Target, an HTH hxlR-type domain-containing protein: MTADQSFLADCRARLAFDLLANTWNAVVIWALRHGPERPGALRERIGGISPKVLTETLRRLEFNGLVDRRAHPGSPPRVDYALTDLGHSLLPAIEAFGTWAFEHGDEVMAAQERASGD

Starting antibody Fv, numbered sequentially along each chain: VH: EVQLVQSGAEVKKPGESLKISCKGSGYTFTDYFIGWVRQMPGKGLEWMGDIEPLESYITYSEKFKVQVTISADKSISTAYLQWSSLKASDTAMYYCARLPVWSRGEPVNAFDYWGQGTLVTVSS VL: DIVMTQTPLSLSVTPGQPASISCRSSQSVVRSDGDTYLHWYLQKPGQSPQLLIYKVSNRASGVPDRFSGSGSGTDFTLKISRVEAEDVGVYYCSQDSESSTTFGQGTKVEIK

This is the structural model for those sequences.
Amino acid sequence: MTADQSFLADCRARLAFDLLANTWNAVVIWALRHGPERPGALRERIGGISPKVLTETLRRLEFNGLVDRRAHPGSPPRVDYALTDLGHSLLPAIEAFGTWAFEHGDEVMAAQERASGD
Amino acid sequence: EVQLVQSGAEVKKPGESLKISCKGSGYTFTDYFIGWVRQMPGKGLEWMGDIEPLESYITYSEKFKVQVTISADKSISTAYLQWSSLKASDTAMYYCARLPVWSRGEPVNAFDYWGQGTLVTVSS
Amino acid sequence: DIVMTQTPLSLSVTPGQPASISCRSSQSVVRSDGDTYLHWYLQKPGQSPQLLIYKVSNRASGVPDRFSGSGSGTDFTLKISRVEAEDVGVYYCSQDSESSTTFGQGTKVEIK
């Protein structure tokens, strides 16, 4: 399959875009780039994410094979999350998309403002 | 089978403290949020707040955040709702309910199993 | 907080006839993930509430197919195609936003 066919017709390409289009998916993957984190620490670092949304996002990423949930015995028991190898493989794509958004986001917003004014 | 069993009915006087419980069984307690819902006599349902029991992160309804304390003891699979000083206006039925955030490959965020309710009566 | 308004607040229905309950939210209940977290519960007389419909139109396990949910934006509907005696009770819509849950006032359904 050629690269052009992968972007235009292949449902696997659309799956990848759907995973990254969810803002919290990308943010949580990015937050885990330096190693395992507990849900509480993730919520504090990310900011603006509720416990329910963070839990939902972590479960979705686990379901998609992008993070592992790791239980540590103790009293109280502890859980952290870490990127899988598959999760790590998405970091360059997330970084590239974030860089584009940082560099061009104001241009997009200006276009939206012009369209809304019409 | 999933069950949420609540502590028994309470008859209290204004100013007394109270802690009611909700014990979960038949599932992994720390995998699900637990919500508390008030139903005043003859009235509808009011969400009071919920707790993520693994790390004890609590979200309160603005209406209830200074009136009650929500907590959990994950070692005995139990969530709690407590008052430091009851008022007559706290007379109501109180339900706990389980909140799956994620189930069977999709987000849910609906209360799927409910406790039997704890009737709290506060009168002089 | 998002206000959920149900109409009517009370219904008397002849057995076998359809019933329809409206739920309107004060603002969109669509989360940032694109899903709409609008749910329906039934509280039968003397019982705890039970989940009927989640996320607008999905029936919970064990719920008969005479119950259906629909709607979008801020306007949602629960329909019972043929009301049975066991359907008596108070029906509540709810929304689960990213930080709060709110219920409608309830609609009492009775048999004539």
């Amino acid at each position: 399959m050629t690269a052009d066919q992968s972007f235009l017709a292949d449902c696997r390409a659309r799956l990848a875009f759907d995973l990254l289009a969810n803002t919290w998916n990308a943010v949580v993957i990015w937050a885990l780039r330096h190693g395992p984190e507990r849900p509480g620490a993730l919520r504090e670092r990310i900011g603006g994410i509720s416990p329910k949304v963070l839990t939902e996002t972590l479960r979705r990423l686990e379901f998609n094979g992008l993070v592992d949930r790791r239980a540590h015995p103790g009293s109280p028991p502890r859980v952290d999350y870490a990127l899988t190898d598959l999760g790590h493989s998405l970091l360059p794509a997330i970084e590239a998309f974030g860089t584009w958004a940082f560099e061009h986001g104001d241009e997009v917003m200006a276009a939206q403002e012009r369209a809304s004014g019409d | 089978e999933v069950q949420l069993v609540q502590s028994g009915a309470e008859v209290k006087k204004p100013g007394e403290s109270l802690k009611i419980s909700c014990k979960g069984s038949g599932y992994t307690f720390t995998d699900y949020f637990i919500g508390w819902v008030r139903q005043m006599p003859g009235k509808g349902l009011e969400w009071m707040g919920d707790i993520e029991p693994l790390e004890s992160y609590i979200t309160y309804s603005e209406k209830f955040k200074v009136q009650v304390t929500i907590s959990a003891d994950k070692s005995i699979s139990t969530a709690y709702l407590q008052w430091s000083s009851l008022k007559a206006s706290d007379t109501a039925m109180y339900y706990c309910a389980r909140l799956p955030v994620w189930s069977r490959g999709e987000p849910v965020n609906a209360f799927d199993y409910w406790g039997q309710g704890t009737l709290v009566t506060v009168s002089s | 907080d998002i206000v959920m308004t149900q109409t009517p607040l009370s219904l008397s229905v002849t057995p076998g006839q359809p019933a329809s309950i409206s739920c309107r939210s004060s603002q969109s209940v669509v989360r940032s993930d694109g899903d709409t977290y609008l749910h329906w519960y039934l509280q039968k007389p003397g019982q705890s509430p039970q989940l009927l419909i989640y996320k607008v139109s999905n029936r919970a396990s064990g719920v008969p197919d005479r119950f259906s949910g629909s709607g979008s934006g801020t306007d949602f509907t629960l329909k019972i195609s043929r009301v049975e005696a066991e359907d008596v009770g108070v029906y509540y819509c709810s929304q689960d936003s990213e930080s709060s849950t709110t219920f409608g006032q309830g609609t009492k359904v009775e048999i004539k």

The site was mostly helical and largely basic. Target K52 formed salt bridges with heavy-chain D50 and light-chain D96, while heavy-chain F33, L99 and V101 packed against it. Nearby, the acidic target E56 met light-chain R31 and Y37. Heavy-chain W102 lay across target R59, R60 and F63, and heavy-chain carboxylates reached target R38, R59 and R69. All structures, and all judgements of whether binding rose, fell or held, were computed rather than measured.

## Variant 1

Heavy-chain D31E and F33L, with light-chain R31K, made predicted binding far weaker. Originally, heavy-chain D31 paired with target R59 and R69, heavy-chain F33 covered target P51, K52 and T55, and light-chain R31 paired with target E56. Each mutation kept its chemical class, yet the complex could not be modelled reliably, so the contacts offered no explanation. The starting design remained the current lead.

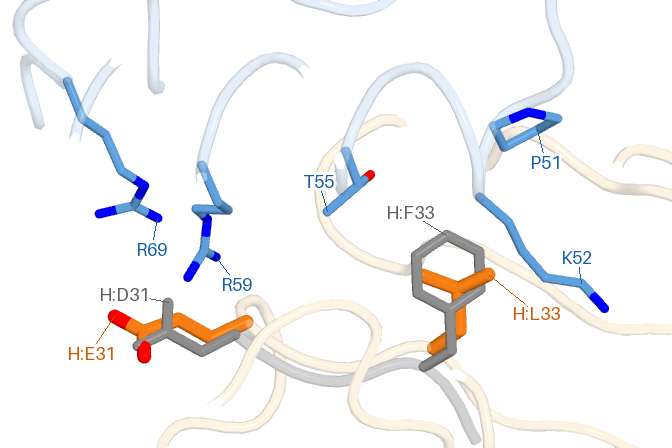
Heavy-chain F33L and D31E near target P51, K52, T55, R59 and R69, with old side chains gray, new ones orange and target residues blue. In every panel, a dashed line is a polar contact in that particular model; the text follows the consensus of the predictions, so the two can differ.

## Variant 2

Combining heavy-chain E55D and W102D with light-chain S32M was predicted to be severely damaging. Heavy-chain E55 had formed a salt bridge with target R38, whereas light-chain S32 had only grazed target W24. No dependable pose emerged. Losing the broad heavy-chain W102 ring from target R59, R60 and F63 was a plausible cause, though it was not isolated.

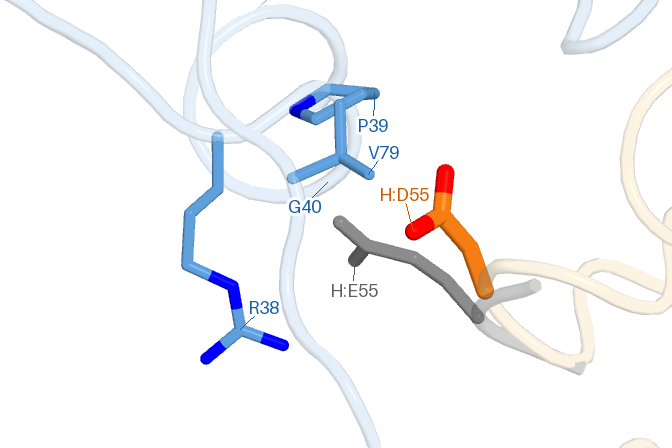
Heavy-chain E55D, laid onto the earlier design's pose, beside target R38, P39, G40 and V79.

## Variant 3

Heavy-chain D31S and E52D plus light-chain R31G were predicted to be tolerated, with no real gain. Heavy-chain S31 gave up the salt bridges to target R59 and R69, light-chain G31 lost the one to target E56, and heavy-chain position 52 stayed marginal to target T55. New contacts to target K52, from heavy-chain D50 and light-chain S99, may have compensated. Those salt bridges therefore seemed dispensable in this setting, but the mutations were not kept.

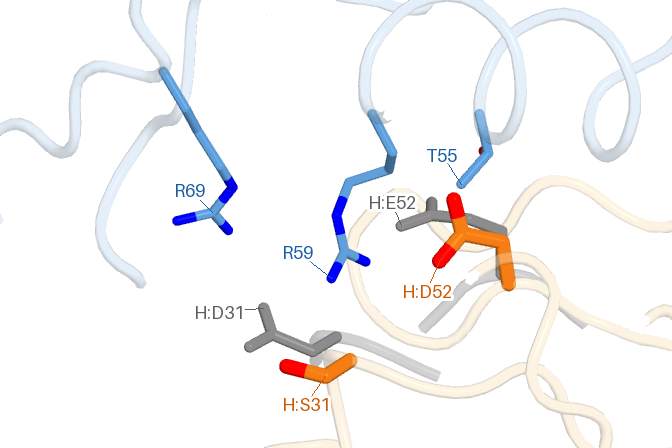
Heavy-chain D31S and E52D with target T55, R59 and R69.

## Variant 4

With heavy-chain Y57L, T59L and P107M, predicted binding was essentially unchanged. Heavy-chain L57 retained packing against target G40 and P51 and added P39, while heavy-chain L59 remained peripheral. Heavy-chain M107 reached beyond target E56 to R60. The extra packing may have been offset by losses elsewhere, including the backbone hydrogen bond between heavy-chain D31 and target R59. The current lead stood.

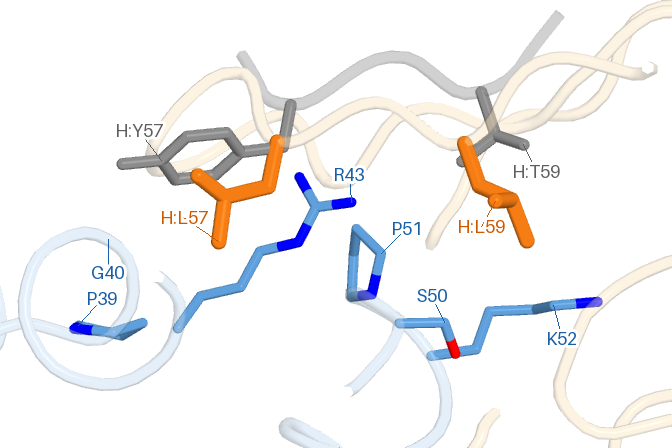
Heavy-chain Y57L and T59L among target P39, G40, R43, S50, P51 and K52.

## Variant 5

The modelled interface deteriorated sharply with heavy-chain V101K and P107Y and light-chain Y37N. All the original residues had contacted target E56, the light-chain tyrosine through a hydrogen bond. Heavy-chain V101 had also packed against target K52 and T55, so a lysine there might have brought like charges together. Without a credible pose, that remained conjecture.

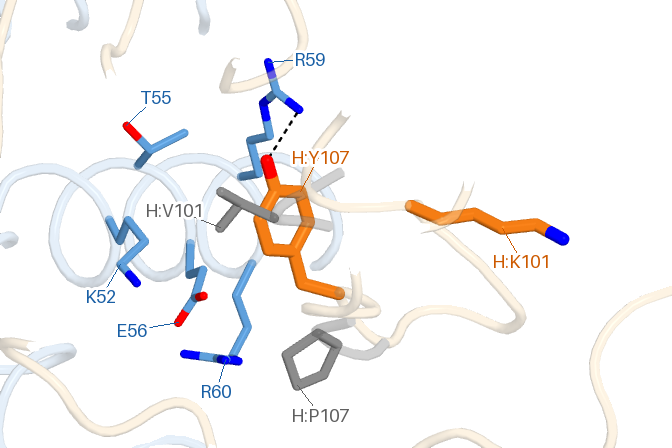
Heavy-chain P107Y and V101K near target K52, T55, E56, R59 and R60.

## Variant 6

Heavy-chain D50W and L54H with light-chain E98W proved far inferior by the score. Heavy-chain D50 had paired with target K52, heavy-chain L54 had rested on target V79, and light-chain E98 had contacted target S50 and V53. The variant could not be placed with confidence. Trading carboxylates for bulky rings near target K52 may have cost both charge complementarity and fit.

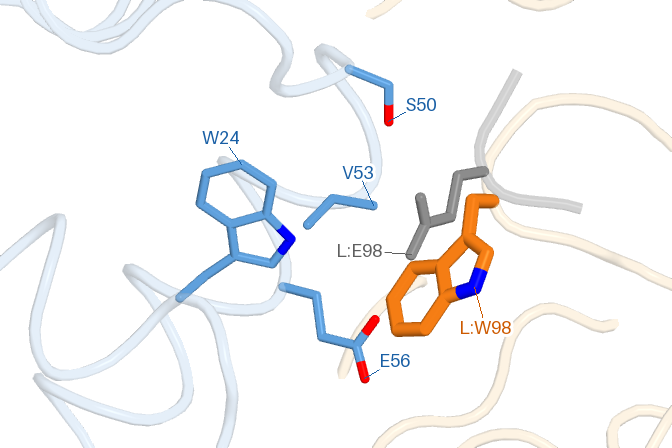
Light-chain E98W with target W24, S50, V53 and E56.

## Variant 7

Heavy-chain Y57S, on its own, was predicted to improve binding, and this variant became the current lead. The tyrosine in CDR-H2 had lain against target G40 and P51, whereas serine touched only P51. Heavy-chain D50 gained packing against target K52, and heavy-chain D31 lost its salt bridge to target R59. The contacts did not clearly explain the gain, but a small side chain may have let the loop settle more comfortably.

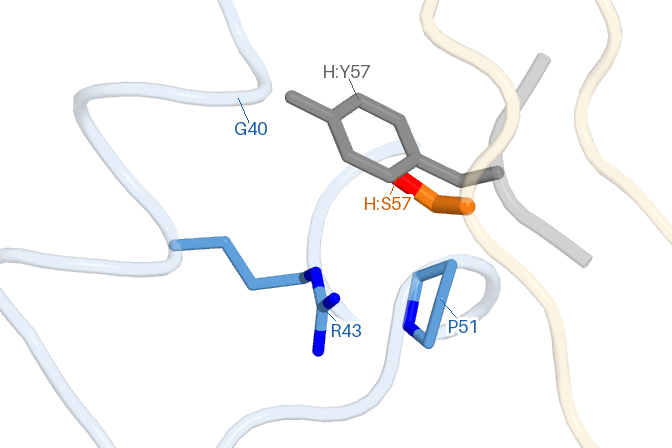
Heavy-chain Y57S beside target G40, R43 and P51.

## Variant 8

Adding heavy-chain D31E, G105S and N109Y made predicted binding stronger, and all were carried forward. In CDR-H3, heavy-chain N109 had hardly reached target K52 and E56. Tyrosine packed against both and hydrogen-bonded to E56 and the K52 backbone, as suits a ring tipped with a hydroxyl. Heavy-chain S105 closed onto target F63, while heavy-chain E31 kept the salt bridge to target R69 and restored a backbone hydrogen bond with target R59. The tyrosine made the most conspicuous change, but its share of the gain was not isolated.

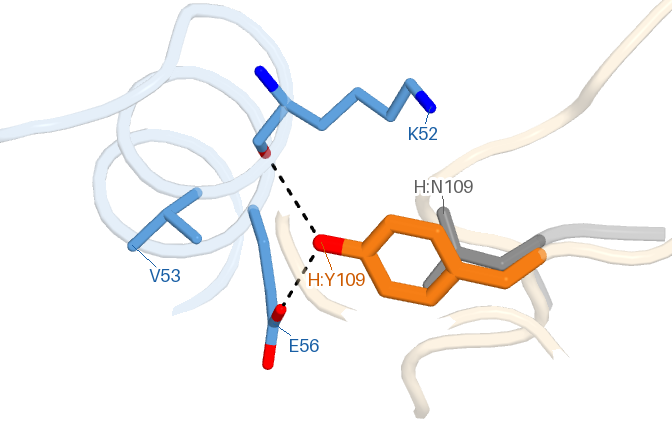
Heavy-chain N109Y with target K52, V53 and E56.

## Variant 9

The modelled interface improved with heavy-chain T28D and I58T and light-chain D33N, which all entered the current lead. Heavy-chain position 28 in CDR-H1, previously out of steady contact, now formed a salt bridge with target R69. Nearby, heavy-chain T30 gained a hydrogen bond to that arginine and packing against target P77. Light-chain N33 removed a negative charge from beside target E56, presumably easing repulsion. Either electrostatic change could have helped, while heavy-chain position 58 made no lasting contact before or after.

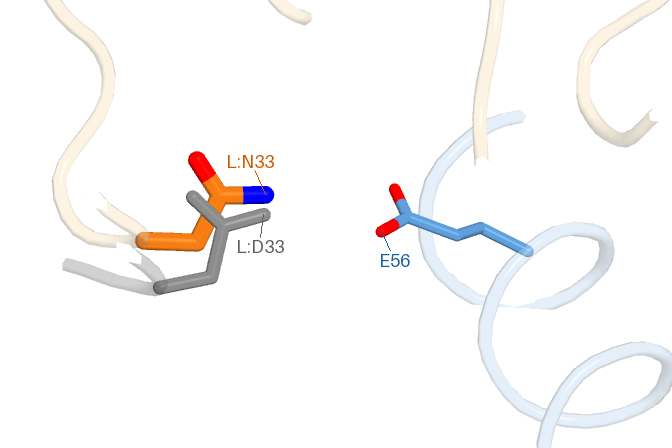
Light-chain D33N next to target E56.

## Variant 10

Heavy-chain E55P and P107G, together with light-chain S97I, were predicted to impair binding. Heavy-chain P55 still touched target P39 but had no charge to offer target R38. Heavy-chain G107 largely gave up the packing against target E56, and light-chain I97 lost a faint contact with target K52. The contacts of heavy-chain D28 and T30 with target R69 also disappeared, so the cost may have been spread over several loops.

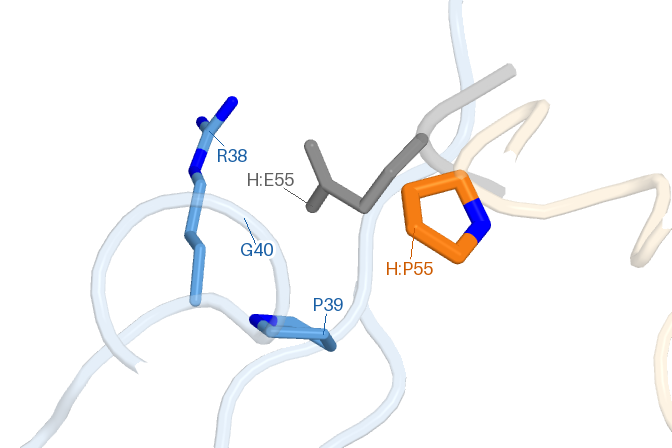
Heavy-chain E55P beside target R38, P39 and G40.

## Variant 11

Heavy-chain V108Q left predicted binding about where it was and was not retained. Although this position lay in CDR-H3 between residues that touched target E56, neither valine nor glutamine engaged the target steadily. That probably explained why a switch from hydrophobic to polar mattered so little.

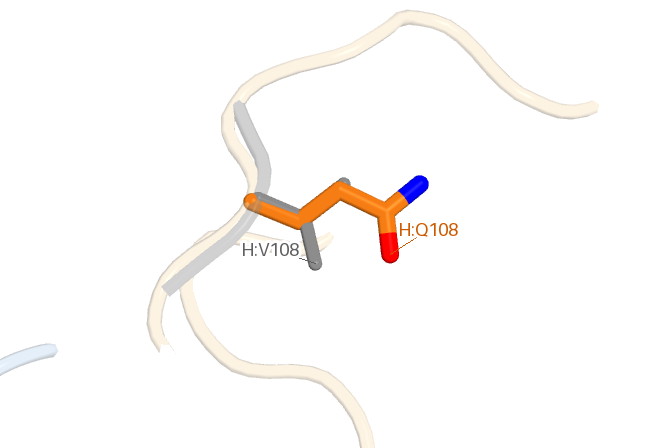
Heavy-chain V108Q, with no target residue near enough to be drawn.

## Variant 12

Predicted binding was weaker with heavy-chain F33L alone. Phenylalanine had spanned target P51, K52 and T55, but leucine reached only K52. Heavy-chain V101 also lost its packing against that lysine, although light-chain D96 gained a salt bridge to it. Hydrophobicity alone seemed insufficient here: the breadth of the aromatic ring probably let it cover a full turn of the target helix.

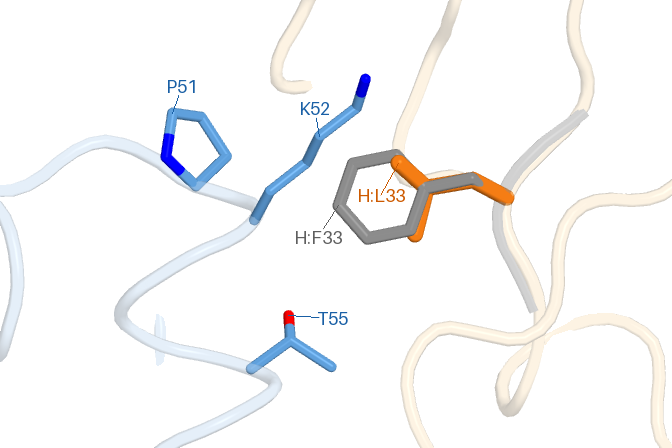
Heavy-chain F33L with target P51, K52 and T55.

## Variant 13

Heavy-chain E31D, W102Y and P107Y were predicted to impair binding greatly. Heavy-chain Y102 kept target R59 and F63 but lost R60, which heavy-chain Y107 now contacted. Heavy-chain D31 formed salt bridges with target R59 and R69 but lacked glutamate's packing, and heavy-chain D28 and T30 let go of target R69. The new contacts apparently could not replace the old arrangement, though no single mutation could be blamed.

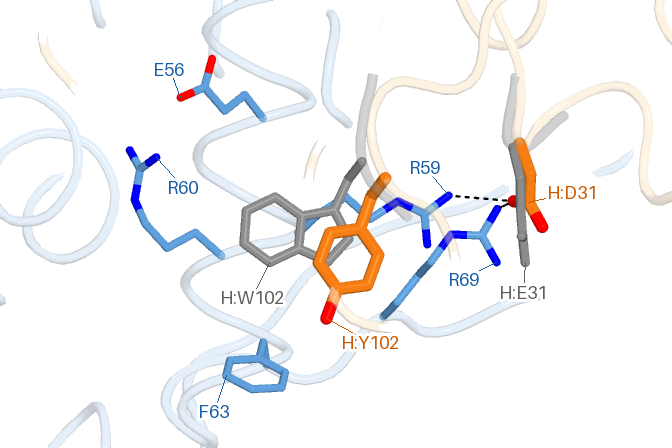
Heavy-chain W102Y and E31D near target E56, R59, R60, F63 and R69.

## Variant 14

The heavy-chain reversions S57Y and Y109N, with light-chain E98D, were far inferior by the score. Heavy-chain N109 only brushed target E56, surrendering the tyrosine's packing and hydrogen bonds at target K52 and E56. The shorter light-chain D98 drew back from target V53, and heavy-chain D28 and T30 again lost target R69. Heavy-chain Y57 actually touched more of the target than serine had, a reminder that added contact need not mean stronger predicted binding.

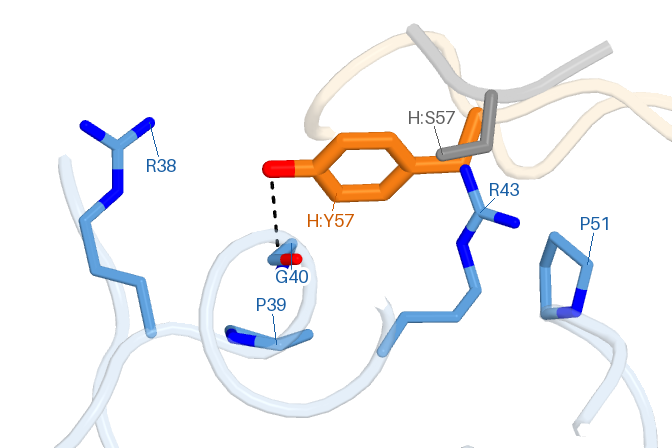
Heavy-chain S57Y among target R38, P39, G40, R43 and P51.

## Variant 15

Predicted binding became much weaker with heavy-chain S57F, V101T and P107Y. In the current lead, these positions had packed against target P51, K52, T55 and E56. The mutations added bulky rings and made a hydrophobic contact more polar. Any of these changes might have disturbed the fit, but there was no trustworthy pose to distinguish them.

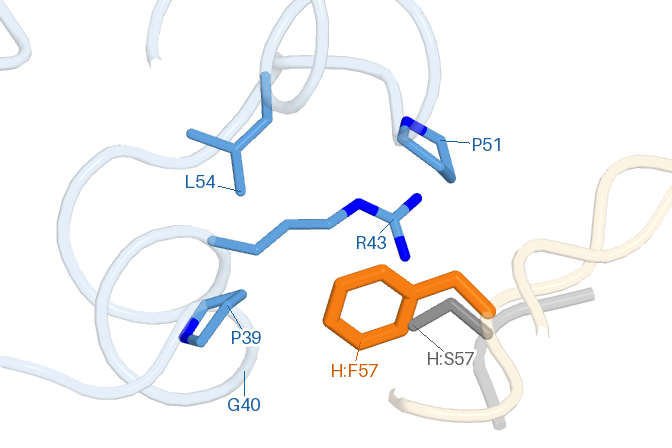
Heavy-chain S57F with target P39, G40, R43 and P51.

## Variant 16

Heavy-chain Y109K with light-chain R31Y and D96G was predicted to be highly damaging. Heavy-chain K109 formed a salt bridge with target E56 but abandoned target K52. Light-chain Y31 replaced its predecessor's salt bridge to target E56 with a hydrogen bond and packing, and light-chain G96 lost a slight contact with target K52. Heavy-chain D28 and T30 disengaged as well. Matching the charge of target E56 was apparently too little to offset these losses.

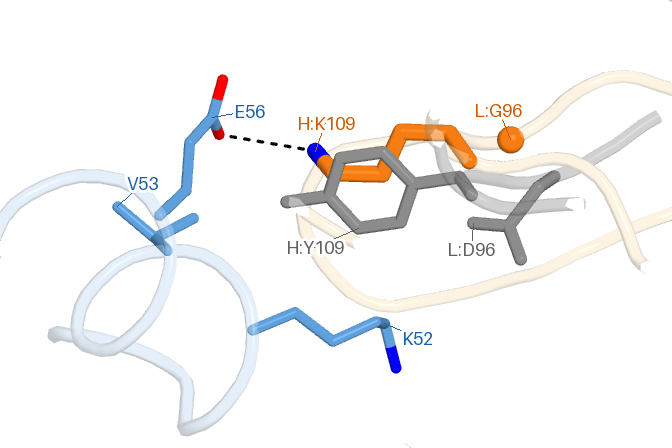
Heavy-chain Y109K and light-chain D96G beside target K52, V53 and E56.

## Variant 17

The modelled interface deteriorated with the single mutation heavy-chain S57R. Arginine preserved the packing against target P51 and found a salt bridge to target E44, but it also approached the positive charge of target R43. Heavy-chain T30 lost its packing against target P77. Repulsion, bulk or both may have outweighed the new ion pair, consistent with serine's earlier advantage over tyrosine.

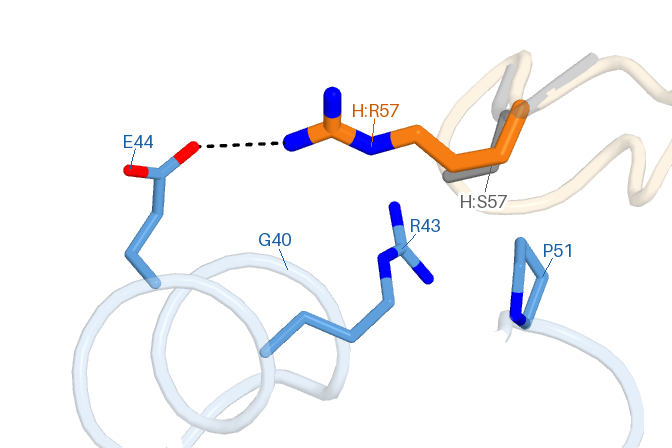
Heavy-chain S57R near target G40, R43, E44 and P51.

## The final design

Variant 9 was the best overall, with far stronger predicted binding than the start and an interface modelled with moderate confidence. It carried heavy-chain T28D, D31E, Y57S, I58T, G105S and N109Y, plus light-chain D33N.

Final sequence: VH: EVQLVQSGAEVKKPGESLKISCKGSGYDFTEYFIGWVRQMPGKGLEWMGDIEPLESSTTYSEKFKVQVTISADKSISTAYLQWSSLKASDTAMYYCARLPVWSRSEPVYAFDYWGQGTLVTVSS VL: DIVMTQTPLSLSVTPGQPASISCRSSQSVVRSNGDTYLHWYLQKPGQSPQLLIYKVSNRASGVPDRFSGSGSGTDFTLKISRVEAEDVGVYYCSQDSESSTTFGQGTKVEIK

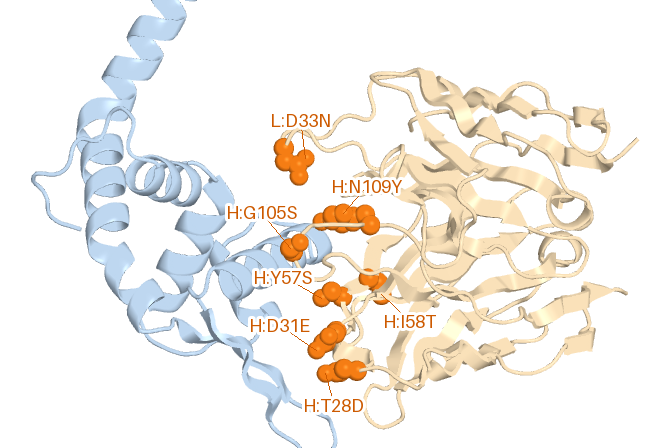
The whole final complex, with the target pale blue, the binder pale orange and side chains that differ from the start as orange spheres.

## What the target wanted

The predictions favored aromatic and hydrophobic packing along the target helix from P51 to F63, supplied by heavy-chain F33, V101, W102 and Y109. Of these, only F33 was tested alone, and leucine was a poorer substitute. Around that core, the favored design used acidic side chains to meet basic ones: heavy-chain D28 and E31 at target R69, heavy-chain D50 at target K52, and heavy-chain E55 at target R38. Beside target E56, it placed a hydrogen-bonding tyrosine at heavy-chain 109 and a neutral amide at light-chain 33.

At heavy-chain 57, the predictions preferred a small serine to tyrosine or arginine. With less certainty, because the mutations came in groups, they argued against shrinking heavy-chain W102 or Y109, putting polar residues at heavy-chain 101 or tyrosine at heavy-chain 107, and removing the heavy-chain acids facing target K52 and R38.